Engineer: The surface our binder covers is a face of strands, bordered by loops and a helix, on a cytoplasmic protein from Sphingomonas.

The target sequence is: MTDTMQRWTIERLAEALGASEQSEELQVERVGDVLRVTMRDHGDLAIFMSCAGEQIVVSSLLWPVDEMPDTAAFNHFLLKAQKMVPLSNFAITDVEDREYYELIGELSVESSLRTILIELRALAHNALDAAADLRHAFGTA

The starting minibinder, with two helices and a tail loop, is: MLTEEEIEKLIDKINKGIEEFNKLYEEYKALDENDKDYKEKRFEIFKQMAEAWKEVTNAVYELAFDDGSGPPFLR

Co-folded model of the target and the binder:
């Protein structure tokens, strides 16, 4: 008999991520139907996690789009280069009527906890790397 | 600074946005691809799902900005 992974809910994710074996690596807080995951080994970077449709979405906000001196060139570069940023994708989102770059990850709601933890670590690492390197490689306005 | 009432409204926006997205997703899956209006209905649902997701993201980060857990890169 083949076991089938159950679908994650925010409640189940909060329990699994909040278990004592993860407590030194990350902290989890409910914010309504999303989770705030604080990555303690990555400068306390906040990652927001949600379940919608068939997927778990993890998100970290980067910096304002209008900070870049040539957004058309930078956006084009990001779209061409994002395969080199593993397990993460660049997006643009609106927050308080300002556009921000966002780094997102998307997983099946049937993913193992191990896969989810790998994604969280990758997103945190990639967000810090993007802020250190990509943000400054193209200058700022 | 957000008041308690403003925070509760933002949390409500998060919850309602996810609920709306999931409702629209079920409507999307239920579309009859043989319907003569299938492509138009599909595109309209996609637009509504994108808007619901935008509302969730905006509320999440508005709260994050208020409590200092917003992006560390703004300084």

Analyst: All the structures and binding changes here are computed predictions, not laboratory observations. Each round is compared with the template, the best design so far.

Engineer: The first change is N58D. In the second helix, binder Asn58 hydrogen-bonds to the backbone of target Glu96. What happens?

Analyst: Predicted affinity falls. Asp58 keeps that bond, but the salt bridge from binder Lys54 to target Asp94 goes, as do contacts with target Thr93 and Ser59. A negative charge is probably unwelcome at this acidic edge.

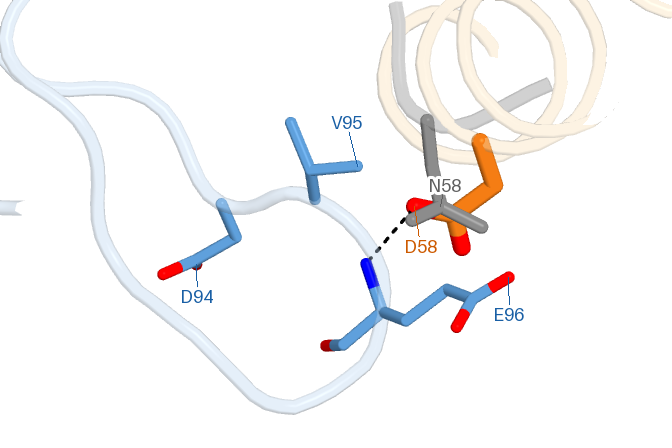
N58D near target Asp94, Val95 and Glu96, with the old side chain gray, the new one orange and target residues blue. Throughout, dashed lines are the polar contacts of just the one model drawn; the text counts only contacts that most of the models share.

Engineer: What about F21I with F73S? Binder Phe21, in the first helix, touches target Ala52. In the tail, Phe73 nestles among target Leu45, Leu62, Ala127, Leu128 and Ala131, its backbone bonded to Arg135.

Analyst: Predicted binding is essentially unchanged, so the template stays. Ile21 still meets Ala52, while Ser73 has no lasting contact. Added helix contacts with target Ala52 and Ser50 may compensate.

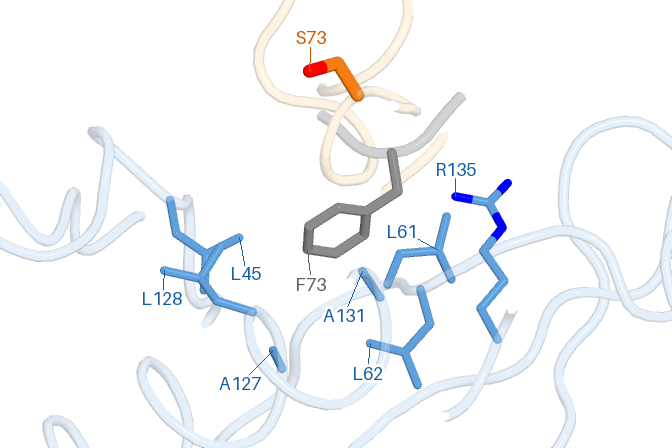
F73S with target Leu45, Leu62, Leu128 and Arg135.

Engineer: And I18V? Binder Ile18, in the first helix, rests against target Asp33.

Analyst: That is a predicted loss. Val18 still reaches Asp33, so the contacts offer little explanation, though a shorter side chain may fill the space less well.

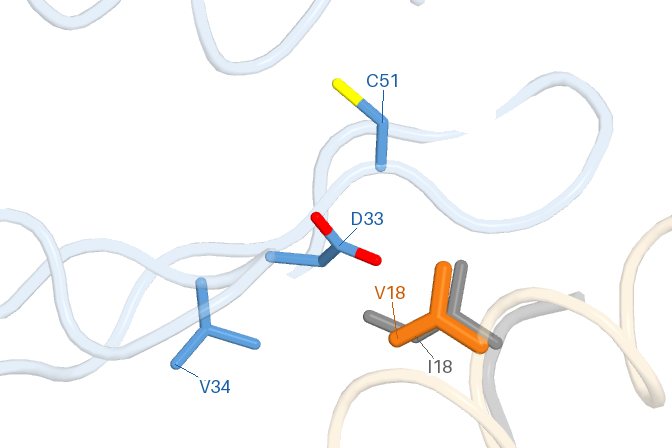
I18V beside target Asp33, Val34 and Cys51.

Engineer: Next come Y28R and V60Y. Binder Tyr28 has no stable target contact, and Val60, in the second helix, touches target Val34 and Phe48.

Analyst: Predicted affinity rises, and both changes enter the template. Tyr60 spans target Val31, Arg36 and Phe48, while binder Ile18 picks up Val34 and Trp53 gains Phe48 and Ser50. Arg28 makes no lasting contact. Broader coverage by the ring is a plausible cause, but the round doesn't separate the two changes.

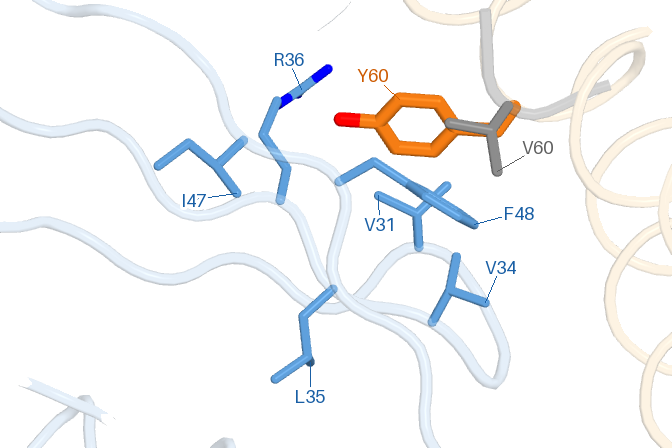
V60Y among target Val31, Val34, Arg36 and Phe48.

Engineer: How does Y60V with F73L fare? Binder Tyr60 covers that patch, and Phe73 lies against target Leu45, Leu62, Leu128 and Ala131.

Analyst: The pair is inferior by the score. Val60 returns to target Val34 and Phe48, giving up Val31 and Arg36. Leu73 touches Leu62, Ala127 and Ala131 and keeps the Arg135 bond. Since the earlier design with Ser73 holds level, I suspect position 60 more.

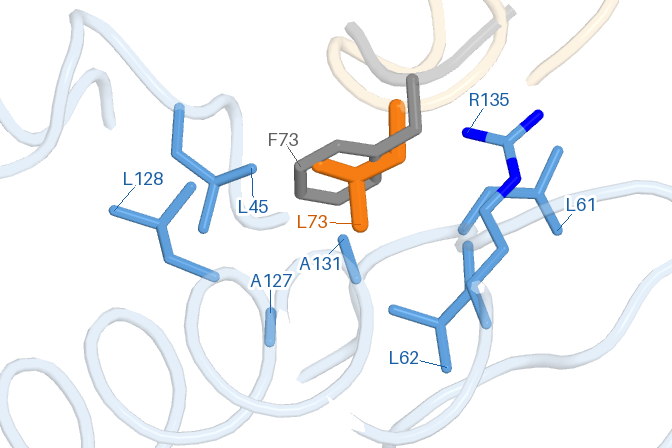
F73L with target Leu45, Leu62, Ala127, Ala131 and Arg135.

Engineer: Consider V56W and T57K, in the second helix. Binder Val56 contacts target Phe48, and Thr57 only grazes Thr93, Asp94 and Val95.

Analyst: The predicted loss is large. Trp56 reaches target Phe48 and Ala52, and Lys57 forms a salt bridge with Glu102. However, binder Trp53 loses Phe48 and Ser50, and Ile18 loses Val34. The bigger side chains may crowd out their neighbours' packing.

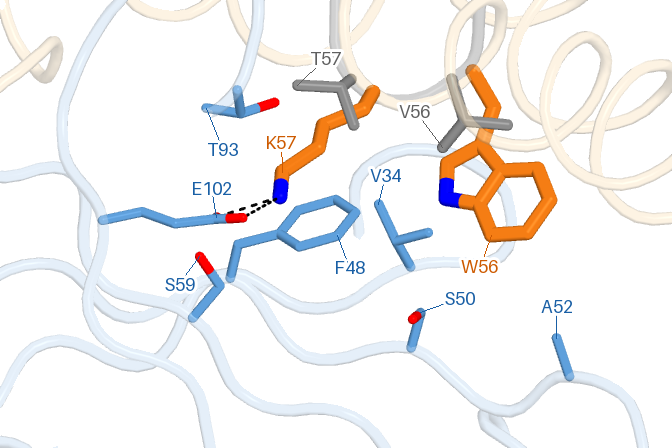
V56W and T57K with target Phe48, Ser50, Ala52 and Glu102.

Engineer: Now Y25F and L63I. Binder Tyr25, in the first helix, lies on target Gly53 and Glu54 and hydrogen-bonds to the latter. Leu63, in the second, brushes target Val31.

Analyst: Predicted binding is improved, and this becomes the template. Phe25 keeps the packing without the hydrogen bond, Ile63 still only skims Val31, and binder Phe65 gains target Leu61. The hydroxyl seems dispensable, perhaps because water competes for it, but neither change can take the credit alone.

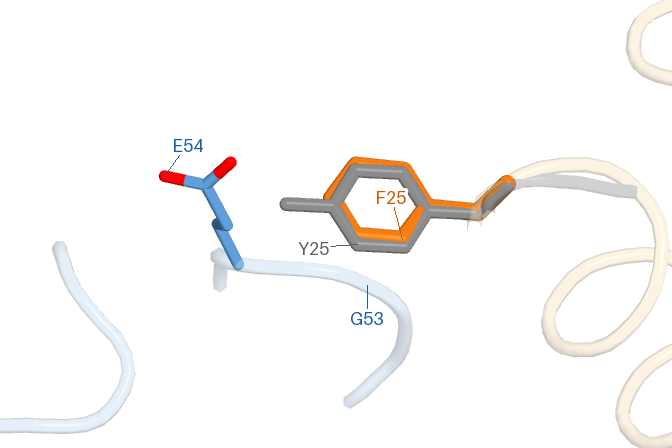
Y25F against target Gly53 and Glu54.

Engineer: What does W53F do? Binder Trp53, in the second helix, sits on target Phe48, Ser50 and Val57.

Analyst: It brings a predicted gain and is carried forward. Phe53 touches the same residues, and binder Phe73 regains target Leu45. The smaller ring may fit this largely nonpolar spot more comfortably while still reaching across it.

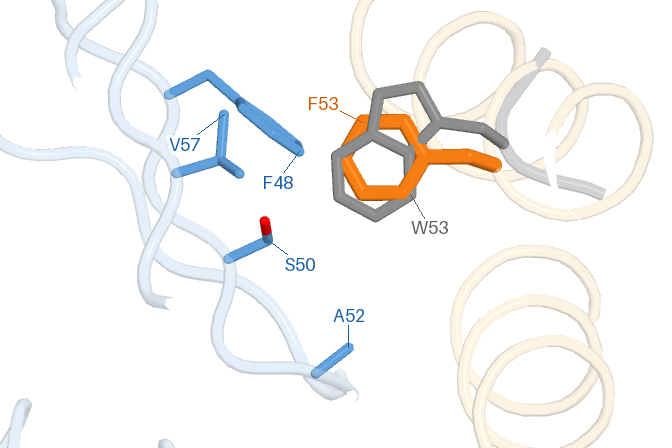
W53F over target Phe48, Ser50, Ala52 and Val57.

Engineer: Then N15A? In the first helix, binder Asn15 leans on target Asp33 and hydrogen-bonds to its backbone.

Analyst: Predicted affinity decreases. Ala15 hardly reaches Asp33, and binder Asn22 loses target Ala52, although Ile14 gains Val31 and Asp33. A methyl group cannot replace the amide's hydrogen bond, which probably helps position the helix against this loop.

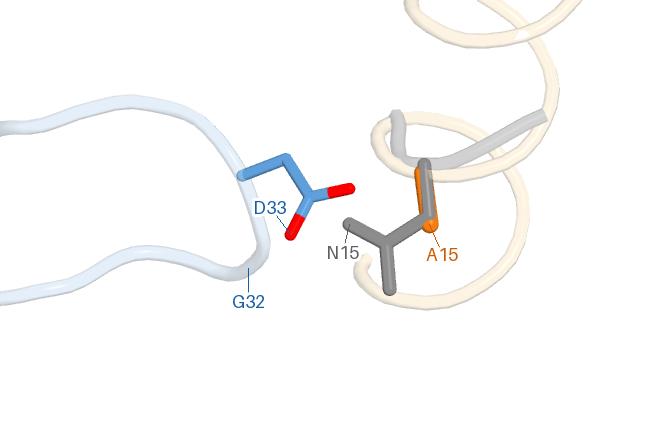
N15A beside target Gly32 and Asp33.

Engineer: Another round pairs Y60V with D67W. Binder Tyr60 spans target Val31, Arg36 and Phe48, while Asp67, ending the second helix, has a salt bridge to Arg36.

Analyst: Predicted affinity falls sharply. Val60 retreats to target Val34 and Phe48, and Trp67 lies against Val31 and Arg36 with no charge to offer. Binder Phe53 also loses Phe48. Removing both the tyrosine ring and the acid from around Arg36 may explain the size of the drop.

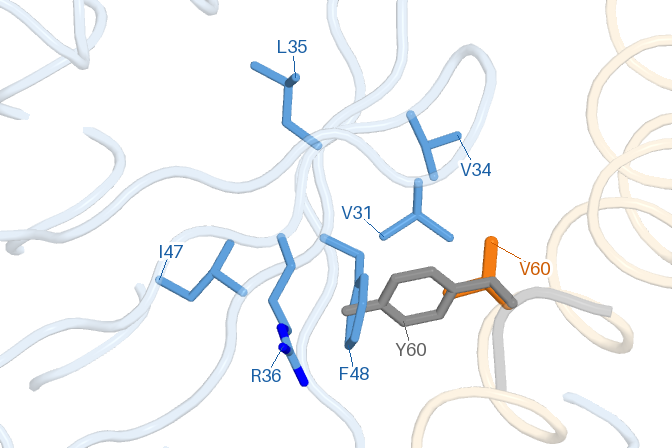
Y60V with target Val31, Val34, Arg36 and Phe48.

Engineer: In the tail, what about P72F and L74F? Binder Pro72 touches target Leu45, and Leu74 touches Pro64.

Analyst: Predicted affinity stays about level, and the template is kept. Phe72 adds target Gly43 and Leu128, and Phe74 adds Leu61, Leu62, Trp63 and Tyr100, while binder Pro71 loses Leu61. The extra contact brings no evident benefit, possibly because removing a proline loosens the tail.

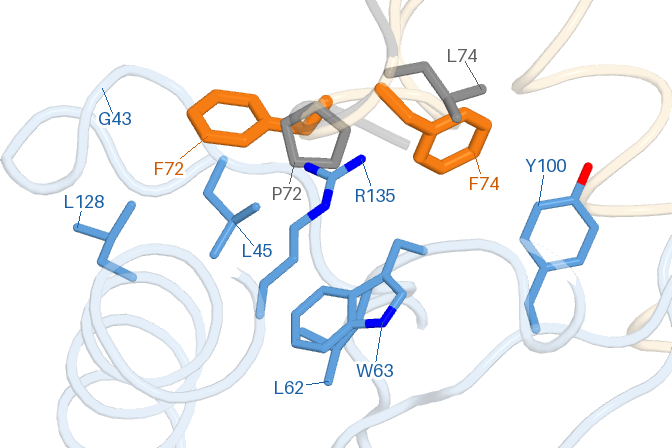
P72F and L74F with target Leu45, Trp63, Tyr100 and Leu128.

Engineer: Take F25L with D67E. Binder Phe25 covers target Gly53 and Glu54, and Asp67 pairs with Arg36.

Analyst: Predicted binding is reduced. Leu25 only grazes Gly53. Glu67 keeps the salt bridge but comes near target Glu29, and binder Ser69 loses its hydrogen bond to Arg36. Either the missing flat ring or charge repulsion could be responsible.

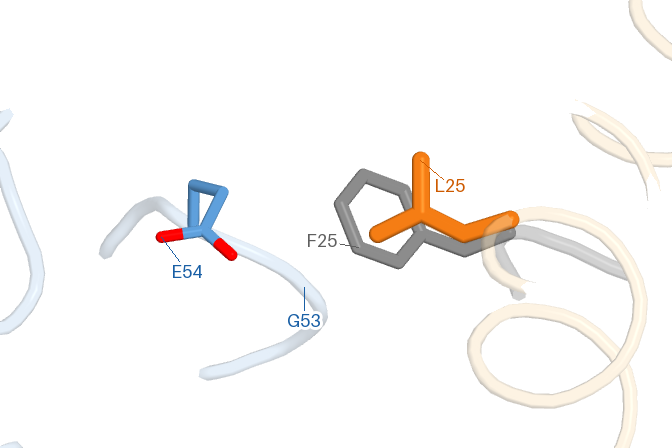
F25L near target Gly53 and Glu54.

Engineer: And F53L alone? Binder Phe53 rests on target Phe48, Ser50 and Val57.

Analyst: The result is a predicted loss. Leu53 holds no lasting target contact. Both tryptophan and phenylalanine reach this patch, so being hydrophobic seems insufficient without the length and flat face of a ring.

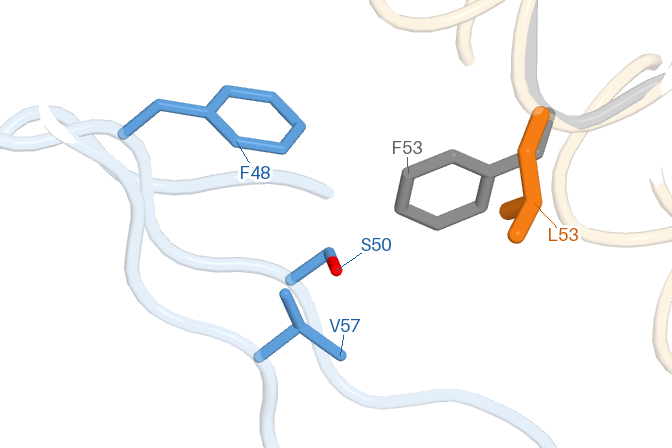
F53L above target Phe48, Ser50 and Val57.

Engineer: Suppose F53L comes with E62Y. Binder Phe53 has those same partners, and Glu62, on the same helix, scarcely meets target Glu96.

Analyst: Against the template, predicted affinity decreases. Tyr62 settles against Glu96, but Leu53 is again out of contact and binder Thr57 loses target Phe48. The new edge contact apparently cannot make up for the missing central ring.

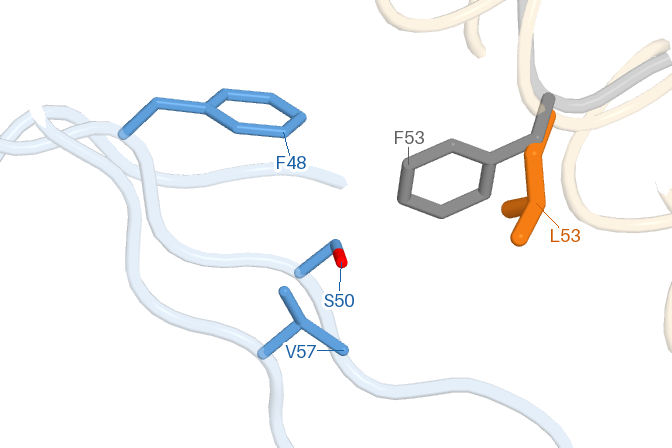
F53L with target Phe48, Ser50 and Val57.

Engineer: What of N15S and Y61I? Binder Asn15 bonds to the backbone of target Asp33, and Tyr61, in the second helix, contacts target Leu61 and Val95.

Analyst: Predicted binding is greatly reduced. Ser15 hydrogen-bonds to Asp33 in place of the original backbone bond, Ile61 keeps the same partners, and binder Phe65 loses target Tyr100. Those shifts hardly account for such a drop. Both replacements may fit less snugly, but their effects can't be separated.

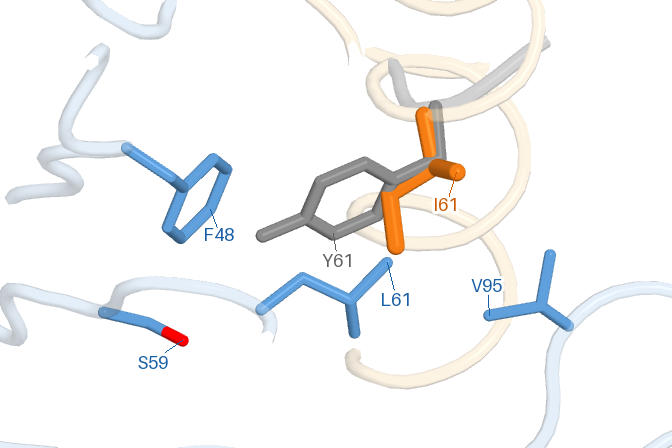
Y61I among target Phe48, Ser59, Leu61 and Val95.

Engineer: How about I14W? Binder Ile14, in the first helix, touches target Val34.

Analyst: This design is far inferior by the score. Its placement on the target is too uncertain to describe new contacts. Tryptophan may be too bulky here, though that is only an inference.

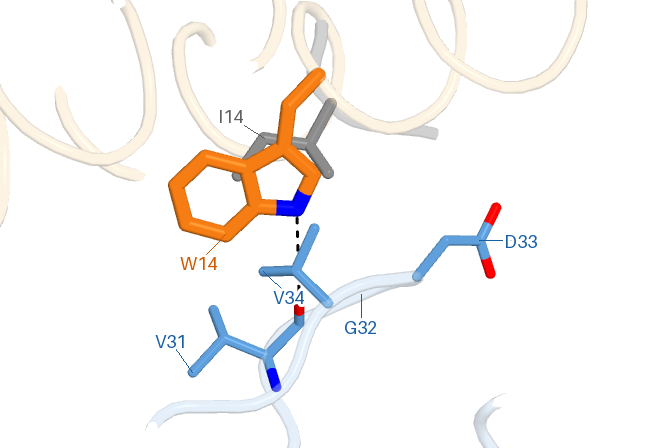
I14W near target Val31, Gly32, Asp33 and Val34.

Engineer: And I18L? Binder Ile18 now contacts both target Asp33 and Val34.

Analyst: Predicted affinity falls. Leu18 keeps only Asp33, binder Asn22 loses target Ala52, and Phe53 trades Ser50 for Ala52. With valine also behind, the site seems to favor isoleucine's particular combination of length and branching.

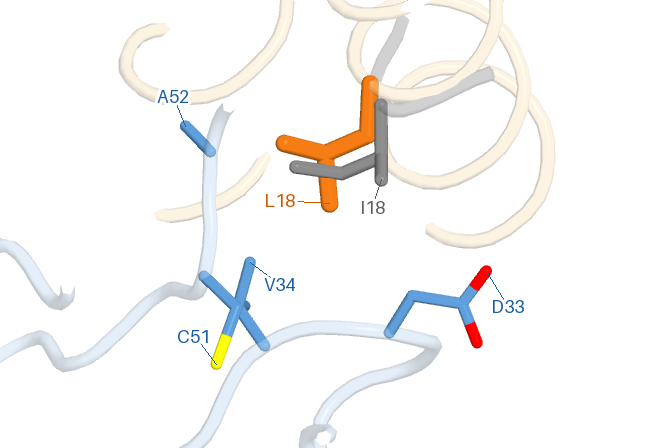
I18L with target Asp33, Val34, Cys51 and Ala52.

Engineer: Which design is best overall?

Analyst: The template carrying Y25F, Y28R, W53F, V60Y and L63I. Its predicted binding is greatly improved over the start, and its interface is modelled with confidence.

Its sequence is: MLTEEEIEKLIDKINKGIEEFNKLFEERKALDENDKDYKEKRFEIFKQMAEAFKEVTNAYYEIAFDDGSGPPFLR

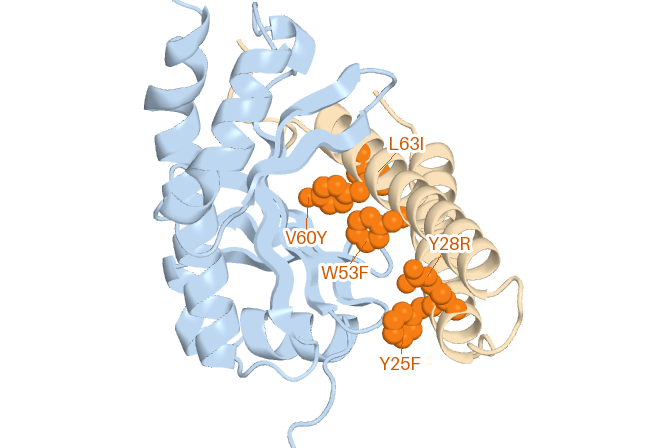
The final complex, target pale blue and binder pale orange, with side chains that differ from the start as orange spheres.

Engineer: So what does this target want from a binder?

Analyst: The predictions favor well-fitted aromatic rings over its strands, above all binder Phe53 on target Phe48, Ser50 and Val57. Binder Tyr60, spanning target Val31, Arg36 and Phe48, and Tyr61, on Leu61 and Val95, also look worth keeping, although their evidence comes from paired changes. So does the evidence for a ring at binder position 25 and for Asp67 opposite target Arg36.

Along the first helix, they favor isoleucine at 14 and 18 near target Val34, and asparagine at 15 for the backbone of Asp33. The tail seems more tolerant, with no clear reward for extra rings.

They argue against an acid at binder position 58, tryptophan at 14, added bulk at 56 and 57 together, and leucine in place of the ring at 53.